# Mutating a minibinder against a DUF2853 family protein

Our target is a DUF2853 family protein from Hyphomicrobiales.

Target sequence: MDHLADVKKYTSSVDEKAVQGLAKTYALVMSKADTRYVAASDPEEVTRVVENFCKKKLGRKESDADLANVVKAQCEKMKADRTKSRITVYYLIAEHFKALSMFHPK

Starting minibinder sequence: SNNLKNLSKKERKKVIKAAKKEAKKIGKKYGVSKEVQKAVDDYIDVRLKGDSPDLKELQKAKKKYKKAAKKSGLSQKKADWMLLEVLDSL

In silico complex, binder last:
Amino acid sequence: MDHLADVKKYTSSVDEKAVQGLAKTYALVMSKADTRYVAASDPEEVTRVVENFCKKKLGRKESDADLANVVKAQCEKMKADRTKSRITVYYLIAEHFKALSMFHPK
Amino acid sequence: SNNLKNLSKKERKKVIKAAKKEAKKIGKKYGVSKEVQKAVDDYIDVRLKGDSPDLKELQKAKKKYKKAAKKSGLSQKKADWMLLEVLDSL
Repeated sequence: MDHLADVKKYTSSVDEKAVQGLAKTYALVMSKADTRYVAASDPEEVTRVVENFCKKKLGRKESDADLANVVKAQCEKMKADRTKSRITVYYLIAEHFKALSMFHPK
Repeated sequence: SNNLKNLSKKERKKVIKAAKKEAKKIGKKYGVSKEVQKAVDDYIDVRLKGDSPDLKELQKAKKKYKKAAKKSGLSQKKADWMLLEVLDSL
């Protein structure tokens, strides 16, 4: 899967280091469809992204409702895709919060 | 939470210890055996021991974790979700 090409479909001035870092961080879960893709219509999946990625990984303190709205808004940018790559969803969320540098490898 | 660049050996050991403590909380949430928890701890060691962990070593640690989960009766689907949650905590 070409994560950089996928991210470029939905945003400009793509931070290639962040794409690389996200892909490395989550490589082990990309082999299974349930964890490779984000099922944006599933409230349980939105809750997982809010609790585990937004709050735990990104350290966000906004309300659950505000974080859920951000998650849904990023997935809406990807509405043309039948399946939404977790790497790309996470990239767009991190970009929204100006947190892409957290994922720079070195 | 994931600024591991240029950490001293002592600082890295502290980060690994904290990551294992959080992974233990996650493991309790999923009701995992001690053997599954040890396999997660081994994965964390591989993942955080350096700035550029080897993907082959990470895949080997994942296979060990998935085998331990299967042996303990934890469903492979739950094991996949637990691994994702652990990755989000690192």

Every structure and binding effect we discuss is computed rather than measured.

## Lysine 38 to glutamate and aspartate 88 to alanine

Let's talk about changing the binder's lysine 38 to glutamate and aspartate 88 to alanine. Predicted binding suffers badly, and no reliable complex emerges. Lys38, in helix 2, has no lasting contact with the target. Asp88, in helix 4, hydrogen-bonds to the target's Tyr26 and rests against its Asn52. Alanine cannot make that bond, but this variant doesn't separate the two mutations. The starting sequence remains our working design.

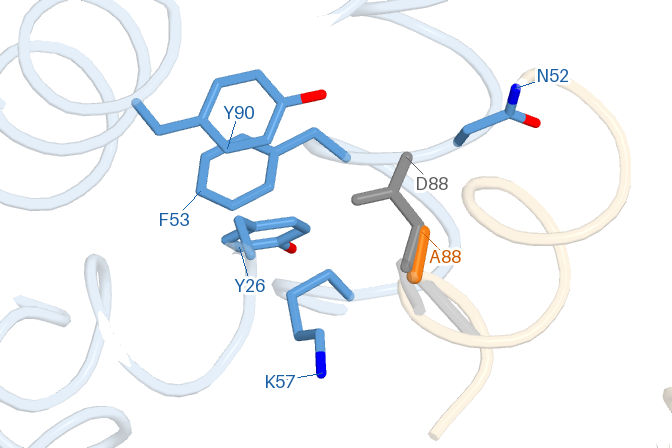
Aspartate 88 to alanine, overlaid on the earlier pose near Tyr26, Asn52 and Tyr90, with the old side chain gray, the new one orange and target residues blue. In every panel, a dashed line is a polar contact in that particular model; the text counts only contacts that most of the models share.

## Asparagine 3 to phenylalanine and arginine 47 to glutamine

Changing asparagine 3 to phenylalanine and arginine 47 to glutamine likely favors complex formation. Loop position 3 has no steady target contact either way, and in helix 2, glutamine gives up arginine's glancing touch on the target's Thr25. Elsewhere, the binder's Trp81 reaches the target's Arg86 and Asp88 hydrogen-bonds to the target's Tyr90, while Tyr43 leaves the target's Leu28. Helix 4 may sit better, though we can't credit either mutation alone. We carry both forward.

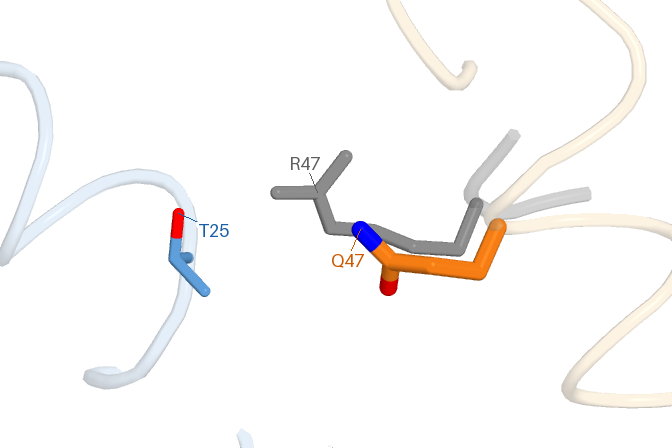
Arginine 47 to glutamine, with the target's Thr25.

## Leucine 84 to phenylalanine

With leucine 84 to phenylalanine, the modelled complex seems far more loosely bound, with no dependable pose. Leu84, in helix 4, nestles among the target's Tyr26, Met30, Thr35 and Arg86. Phenylalanine is also hydrophobic, so the trouble is probably fitting a larger, rigid ring there. We keep leucine.

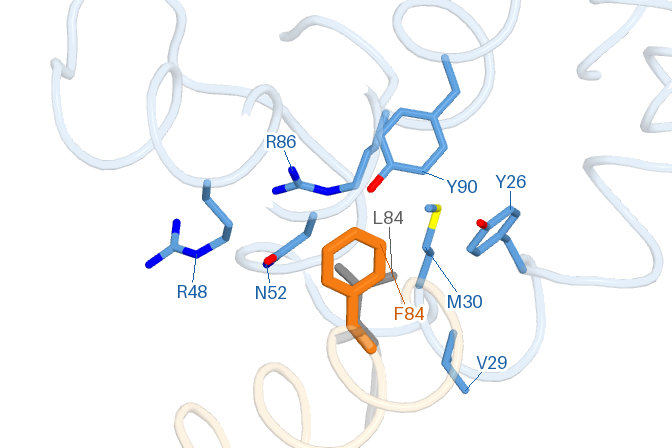
Leucine 84 to phenylalanine, overlaid on the earlier pose near the target's Tyr26, Met30 and Arg86.

## Lysine 77 to phenylalanine

The predicted outcome for lysine 77 to phenylalanine, against the working design, is a large loss. Lys77, in helix 4, forms a salt bridge with the target's Asp34. The ring still touches that aspartate but offers no countercharge, and the binder's own Asp80 now lies close to it. Attraction appears to give way to repulsion, so lysine stays.

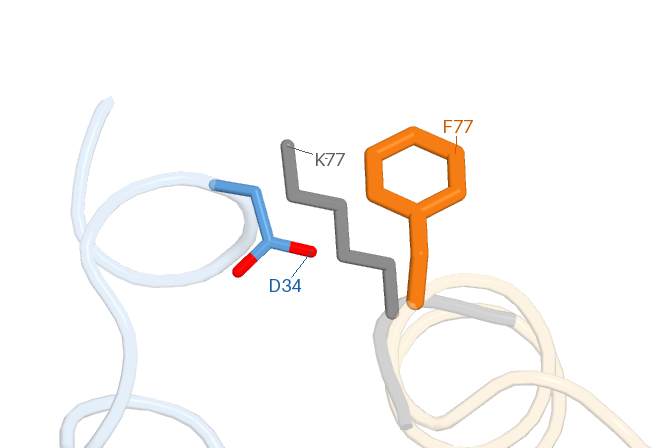
Lysine 77 to phenylalanine, with the target's Asp34.

## Lysine 5 to arginine

Next, lysine 5 to arginine seems not to matter for predicted binding. This loop lysine lies against the target's Lys106. Arginine keeps that contact, touches the target's Pro105 and hydrogen-bonds to the backbone of its His104. Perhaps contacts between flexible chain ends are worth little. The working design is unchanged.

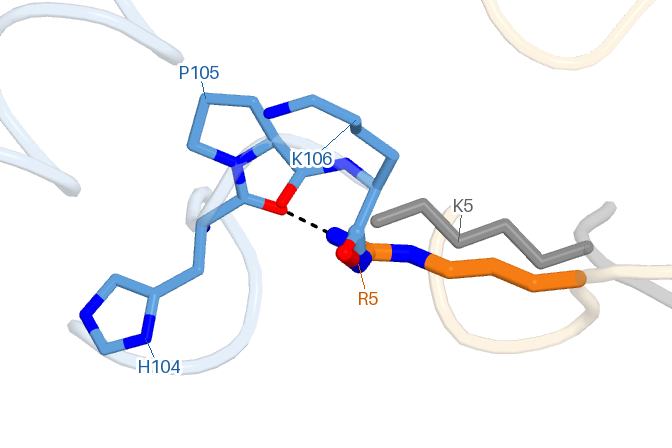
Lysine 5 to arginine, with the target's His104, Pro105 and Lys106.

## Aspartate 88 to leucine

On changing aspartate 88 to leucine, computed binding deteriorates sharply, leaving no convincing pose. In the working design, Asp88 hydrogen-bonds to the target's Tyr26 and Tyr90, and its backbone pairs with that of the target's Lys57. Leucine has a similar shape but nothing to offer the tyrosine hydroxyls, which suggests that polarity matters here. Aspartate stays.

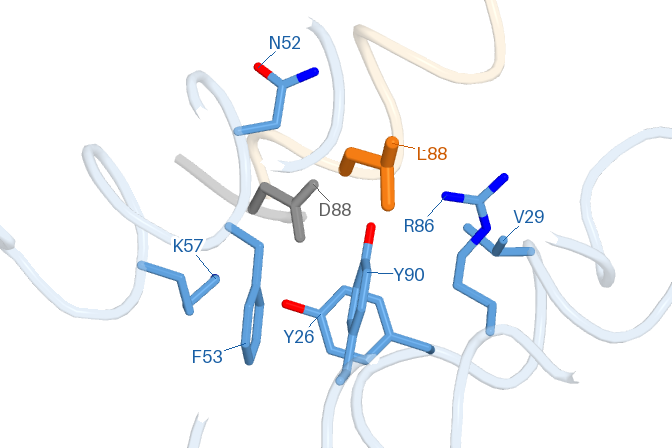
Aspartate 88 to leucine, with the target's Tyr26, Asn52, Lys57 and Tyr90.

## Leucine 4 to asparagine

Let's turn to leucine 4 to asparagine, which is predicted to help binding. Neither side chain holds a steady target contact from this loop, but the binder's Asp51 gains a salt bridge to the target's Lys106. A polar residue may suit the loop better, though the contacts give no direct explanation. Asn4 joins the working design.

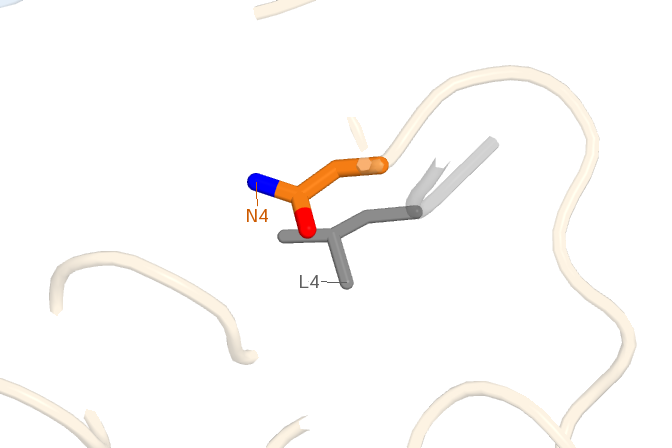
Leucine 4 to asparagine, with no target residue close enough to draw.

## Tryptophan 81 to leucine

Changing tryptophan 81 to leucine likely leaves complex formation unaffected. From helix 4, Trp81 spreads across the target's Asp34, Thr35, Arg48 and Arg86, whereas leucine reaches only Arg48. The binder's Lys77 and Asp51 lose their salt bridges too. New packing by Tyr43, Asp80 and Leu84, on the target's Leu28, Lys32 and Val29 respectively, may compensate. We retain tryptophan, although its broad footprint seems replaceable.

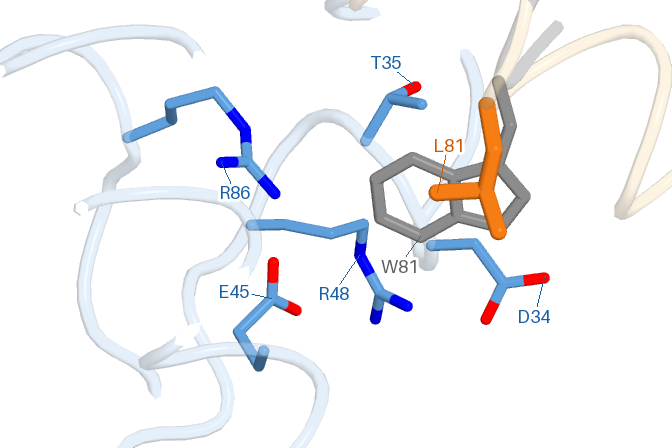
Tryptophan 81 to leucine, with the target's Asp34, Thr35, Arg48 and Arg86.

## Aspartate 80 to lysine and leucine 84 to proline

With aspartate 80 to lysine and leucine 84 to proline, the predicted complex seems much looser and has no reliable arrangement. Asp80 only grazes the target's Lys32 and Thr35, while Leu84 is well embedded. Proline could disrupt helix 4 and its packing, and lysine could repel the target's Lys32. We can't apportion the damage, and take neither.

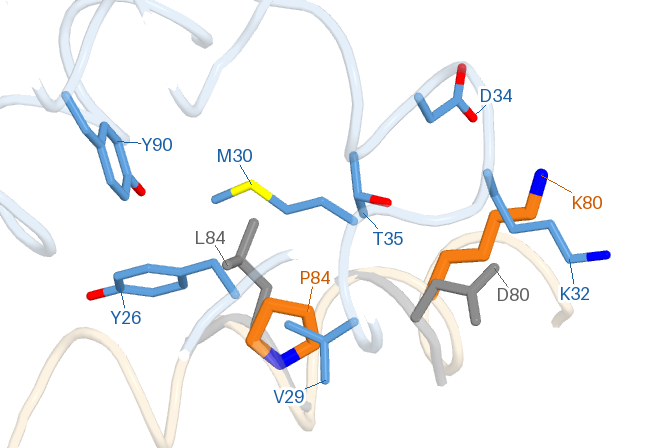
Aspartate 80 to lysine and leucine 84 to proline, overlaid on the earlier pose near the target's Tyr26, Met30, Lys32 and Thr35.

## Aspartate 88 to alanine

For aspartate 88 to alanine by itself, the computed result is a heavy loss, again without a credible pose. Removing the carboxylate removes the partner for the target's Tyr26 and Tyr90. A small nonpolar side chain fares as poorly as leucine, which points to those hydrogen bonds. This mutation could also account for our first variant without the change at position 38. We leave it behind.

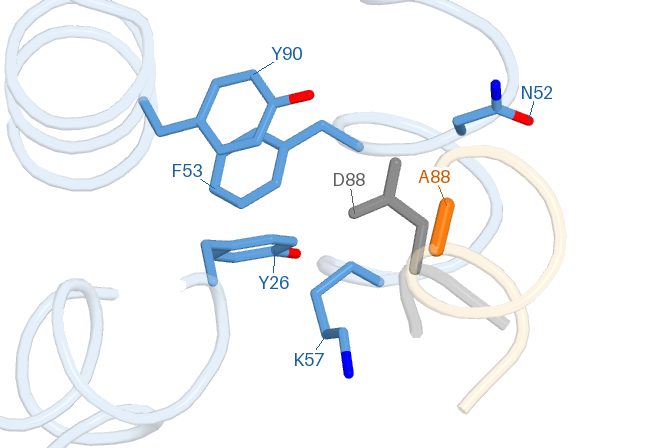
Aspartate 88 to alanine, with the target's Tyr26, Asn52, Lys57 and Tyr90.

## Asparagine 6 to glutamine and leucine 87 to isoleucine

Together, asparagine 6 to glutamine and leucine 87 to isoleucine seem to make no difference to modelled binding. Loop position 6 loses a faint touch on the target's Lys106. In helix 4, isoleucine trades leucine's contact with the target's Val29 for Thr25, keeping the packing on Tyr26 and the backbone hydrogen bond to Lys57. That looks like an even exchange, and neither mutation is adopted.

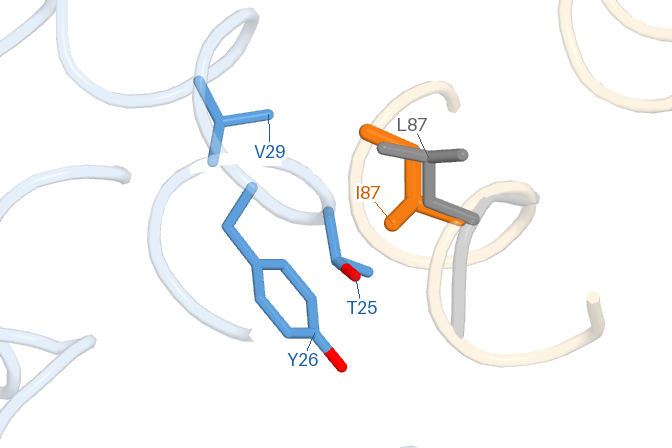
Leucine 87 to isoleucine, with the target's Thr25, Tyr26 and Val29.

## Asparagine 2 to histidine

After asparagine 2 to histidine, predicted binding stays about level. Neither residue engages the target steadily from this loop. The binder's Asp51 loses its salt bridge to the target's Lys106 at no evident cost, so that bridge is a doubtful explanation for the earlier gain with Asn4. We keep Asn2.

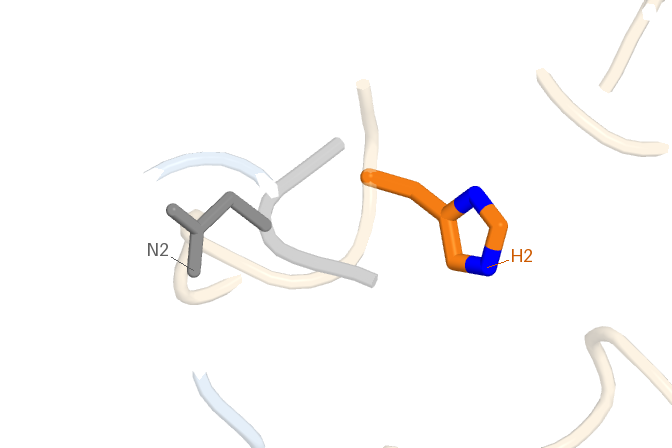
Asparagine 2 to histidine, with the old binder overlaid on the new pose and no target residue near enough to draw.

## Leucine 58 to histidine

Now consider leucine 58 to histidine, which is expected to hurt binding greatly. Leu58, in helix 3, just brushes the target's Leu28. Histidine packs against it more fully, but the binder's Gln59 loses hold of Leu28 and Asp51 leaves the target's Lys106. New packing by the binder's Tyr43, Asp80 and Leu84 doesn't make up the loss. A polar ring may suit this hydrophobic spot poorly, or disturb the binder's own helices. Leucine stays.

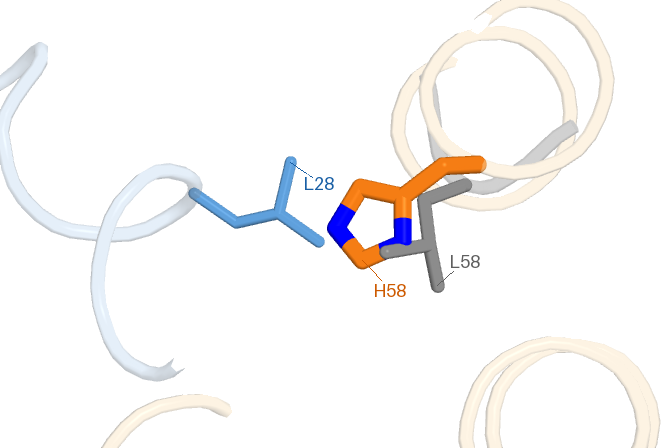
Leucine 58 to histidine, with the target's Leu28.

## Asparagine 2 to arginine and leucine 58 to histidine

Combining asparagine 2 to arginine with leucine 58 to histidine likely disfavors complex formation strongly. Arg2 finds no steady partner, and His58 again lies against the target's Leu28 while Gln59 loses contact. The binder's Trp81 and Leu84 also leave the target's Arg86 and Met30, respectively. Histidine alone produces a large predicted loss, and arginine offers no rescue. We discard both.

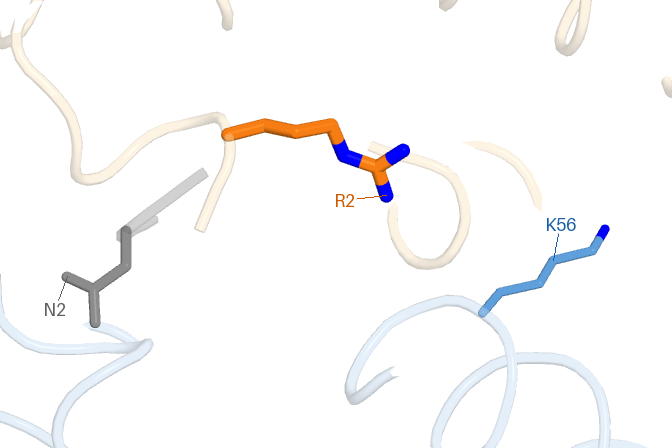
Asparagine 2 to arginine, with the old binder overlaid on the new pose and the target's Lys56 drawn.

## Aspartate 80 to histidine

With aspartate 80 to histidine, the modelled complex seems more loosely bound. Where aspartate barely reaches the target, histidine packs on its Val29 and Lys32 and hydrogen-bonds to its Ser31. But the binder's Gln59, Trp81 and Leu84 lose the target's Leu28, Arg86 and Met30, respectively. The ring may win local contacts by shifting its neighbors, so we keep aspartate.

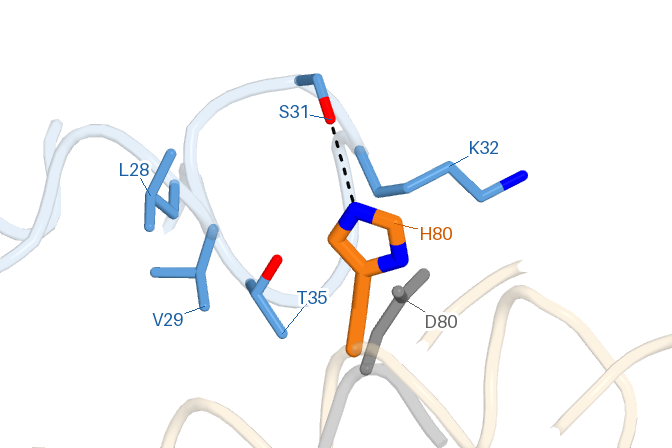
Aspartate 80 to histidine, with the target's Val29, Ser31 and Lys32.

## Leucine 87 to valine

For leucine 87 to valine, the predicted outcome against the working design is a gain. Valine keeps the target's Tyr26 and Val29, adds Thr25, and preserves the backbone hydrogen bond to Lys57. The binder's Leu58 and Leu84 also settle against the target's Leu28 and Val29, respectively. Isoleucine, tested alongside another mutation, reaches Thr25 too but brings no gain, so valine's smaller size may be what allows a closer fit. We carry Val87 forward.

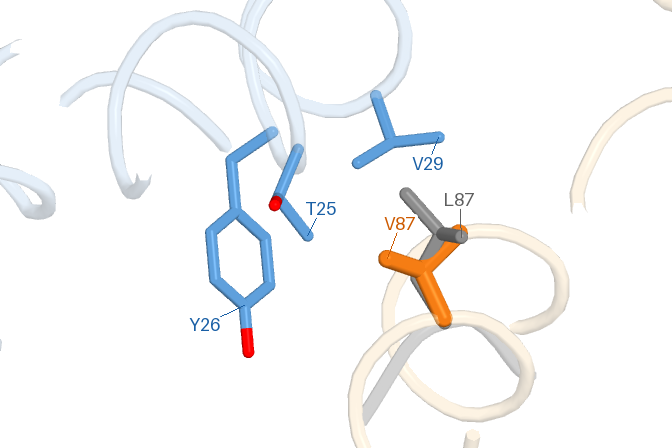
Leucine 87 to valine, with the target's Thr25, Tyr26 and Val29.

## Lysine 62 to asparagine and aspartate 88 to tyrosine

The pairing of lysine 62 to asparagine and aspartate 88 to tyrosine seems to hurt predicted binding severely. From helix 3, Lys62 packs on the target's Leu28 and hydrogen-bonds to its backbone and to the target's Ser31. Asparagine bonds to the target's Lys32 instead. Tyr88 packs broadly and still bonds to the target's Tyr90, but loses the hydrogen bonds to Tyr26 and Lys57. The binder's Glu22 and Lys77 lose their salt bridges, though Asp80 gains one. Either mutation could be responsible, and we keep neither.

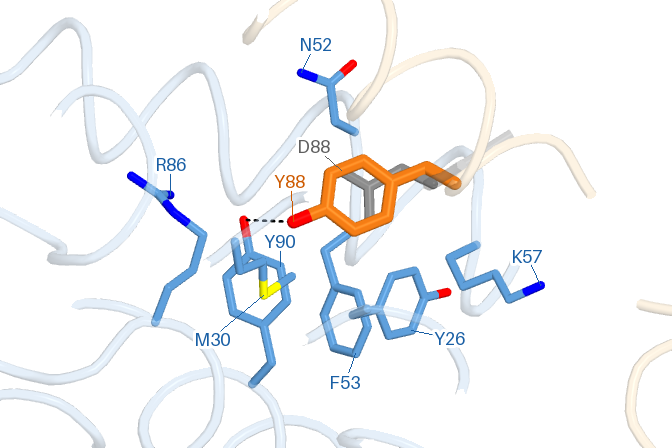
Aspartate 88 to tyrosine, with the target's Tyr26, Met30, Asn52 and Tyr90.

## Leucine 84 to arginine

On changing leucine 84 to arginine, computed binding falls steeply, and no trustworthy pose remains. Leu84 sits among the target's Tyr26, Val29, Met30, Thr35 and Arg86. Arginine would bring a long, charged chain into a largely hydrophobic site beside another positive charge. As with phenylalanine, a poor fit is the likely cause. Leucine stays.

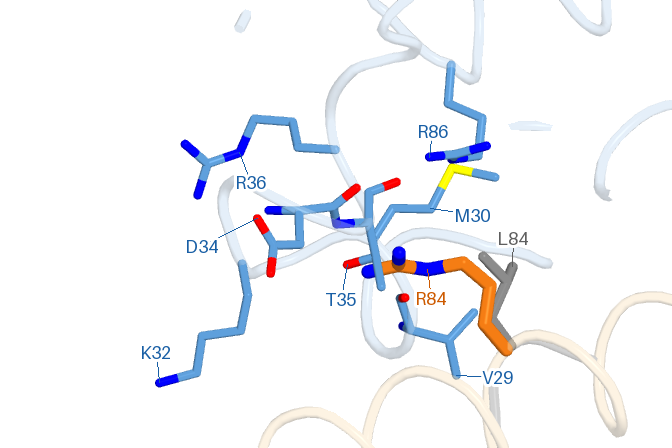
Leucine 84 to arginine, overlaid on the earlier pose near the target's Val29, Met30, Thr35 and Arg86.

## The resulting design

The best design overall carries asparagine 3 to phenylalanine, leucine 4 to asparagine, arginine 47 to glutamine and leucine 87 to valine. It is predicted to bind far better than the starting sequence, through a confidently modelled interface. In this model, Asn4 does reach the target, hydrogen-bonding to the backbone of His104 and touching Lys106.

Final sequence: SNFNKNLSKKERKKVIKAAKKEAKKIGKKYGVSKEVQKAVDDYIDVQLKGDSPDLKELQKAKKKYKKAAKKSGLSQKKADWMLLEVVDSL

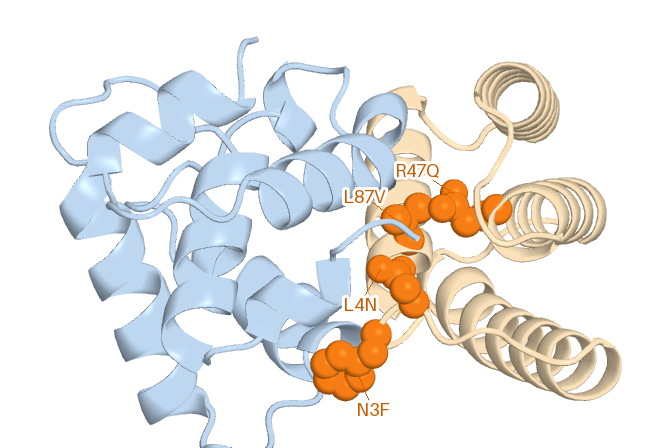
The final complex, with the target pale blue, the binder pale orange and side chains that differ from the start as orange spheres.

## What this target wants

The predictions favor an interface carried by the binder's helix 4. They call for aspartate at 88 to meet the target's Tyr26 and Tyr90, leucine at 84 to fit among its Tyr26, Val29 and Met30, a compact valine at 87, and a positive charge at 77 opposite its Asp34. Position 81 accepts tryptophan or leucine.

Helix 3 covers the target's Leu28, with leucine favored over histidine at 58. Lys62 contributes hydrogen bonds there, and the binder's Glu22 and Glu85 pair with the target's Lys56, though none of these three is tested alone.

The predictions argue against nonpolar replacements at 88, bulky or positively charged ones at 84, and rings at 77 or 80. Extra contacts at 5, 58 and 80 bring no predicted benefit, so the favored side chains are those that fit while preserving the interactions around them.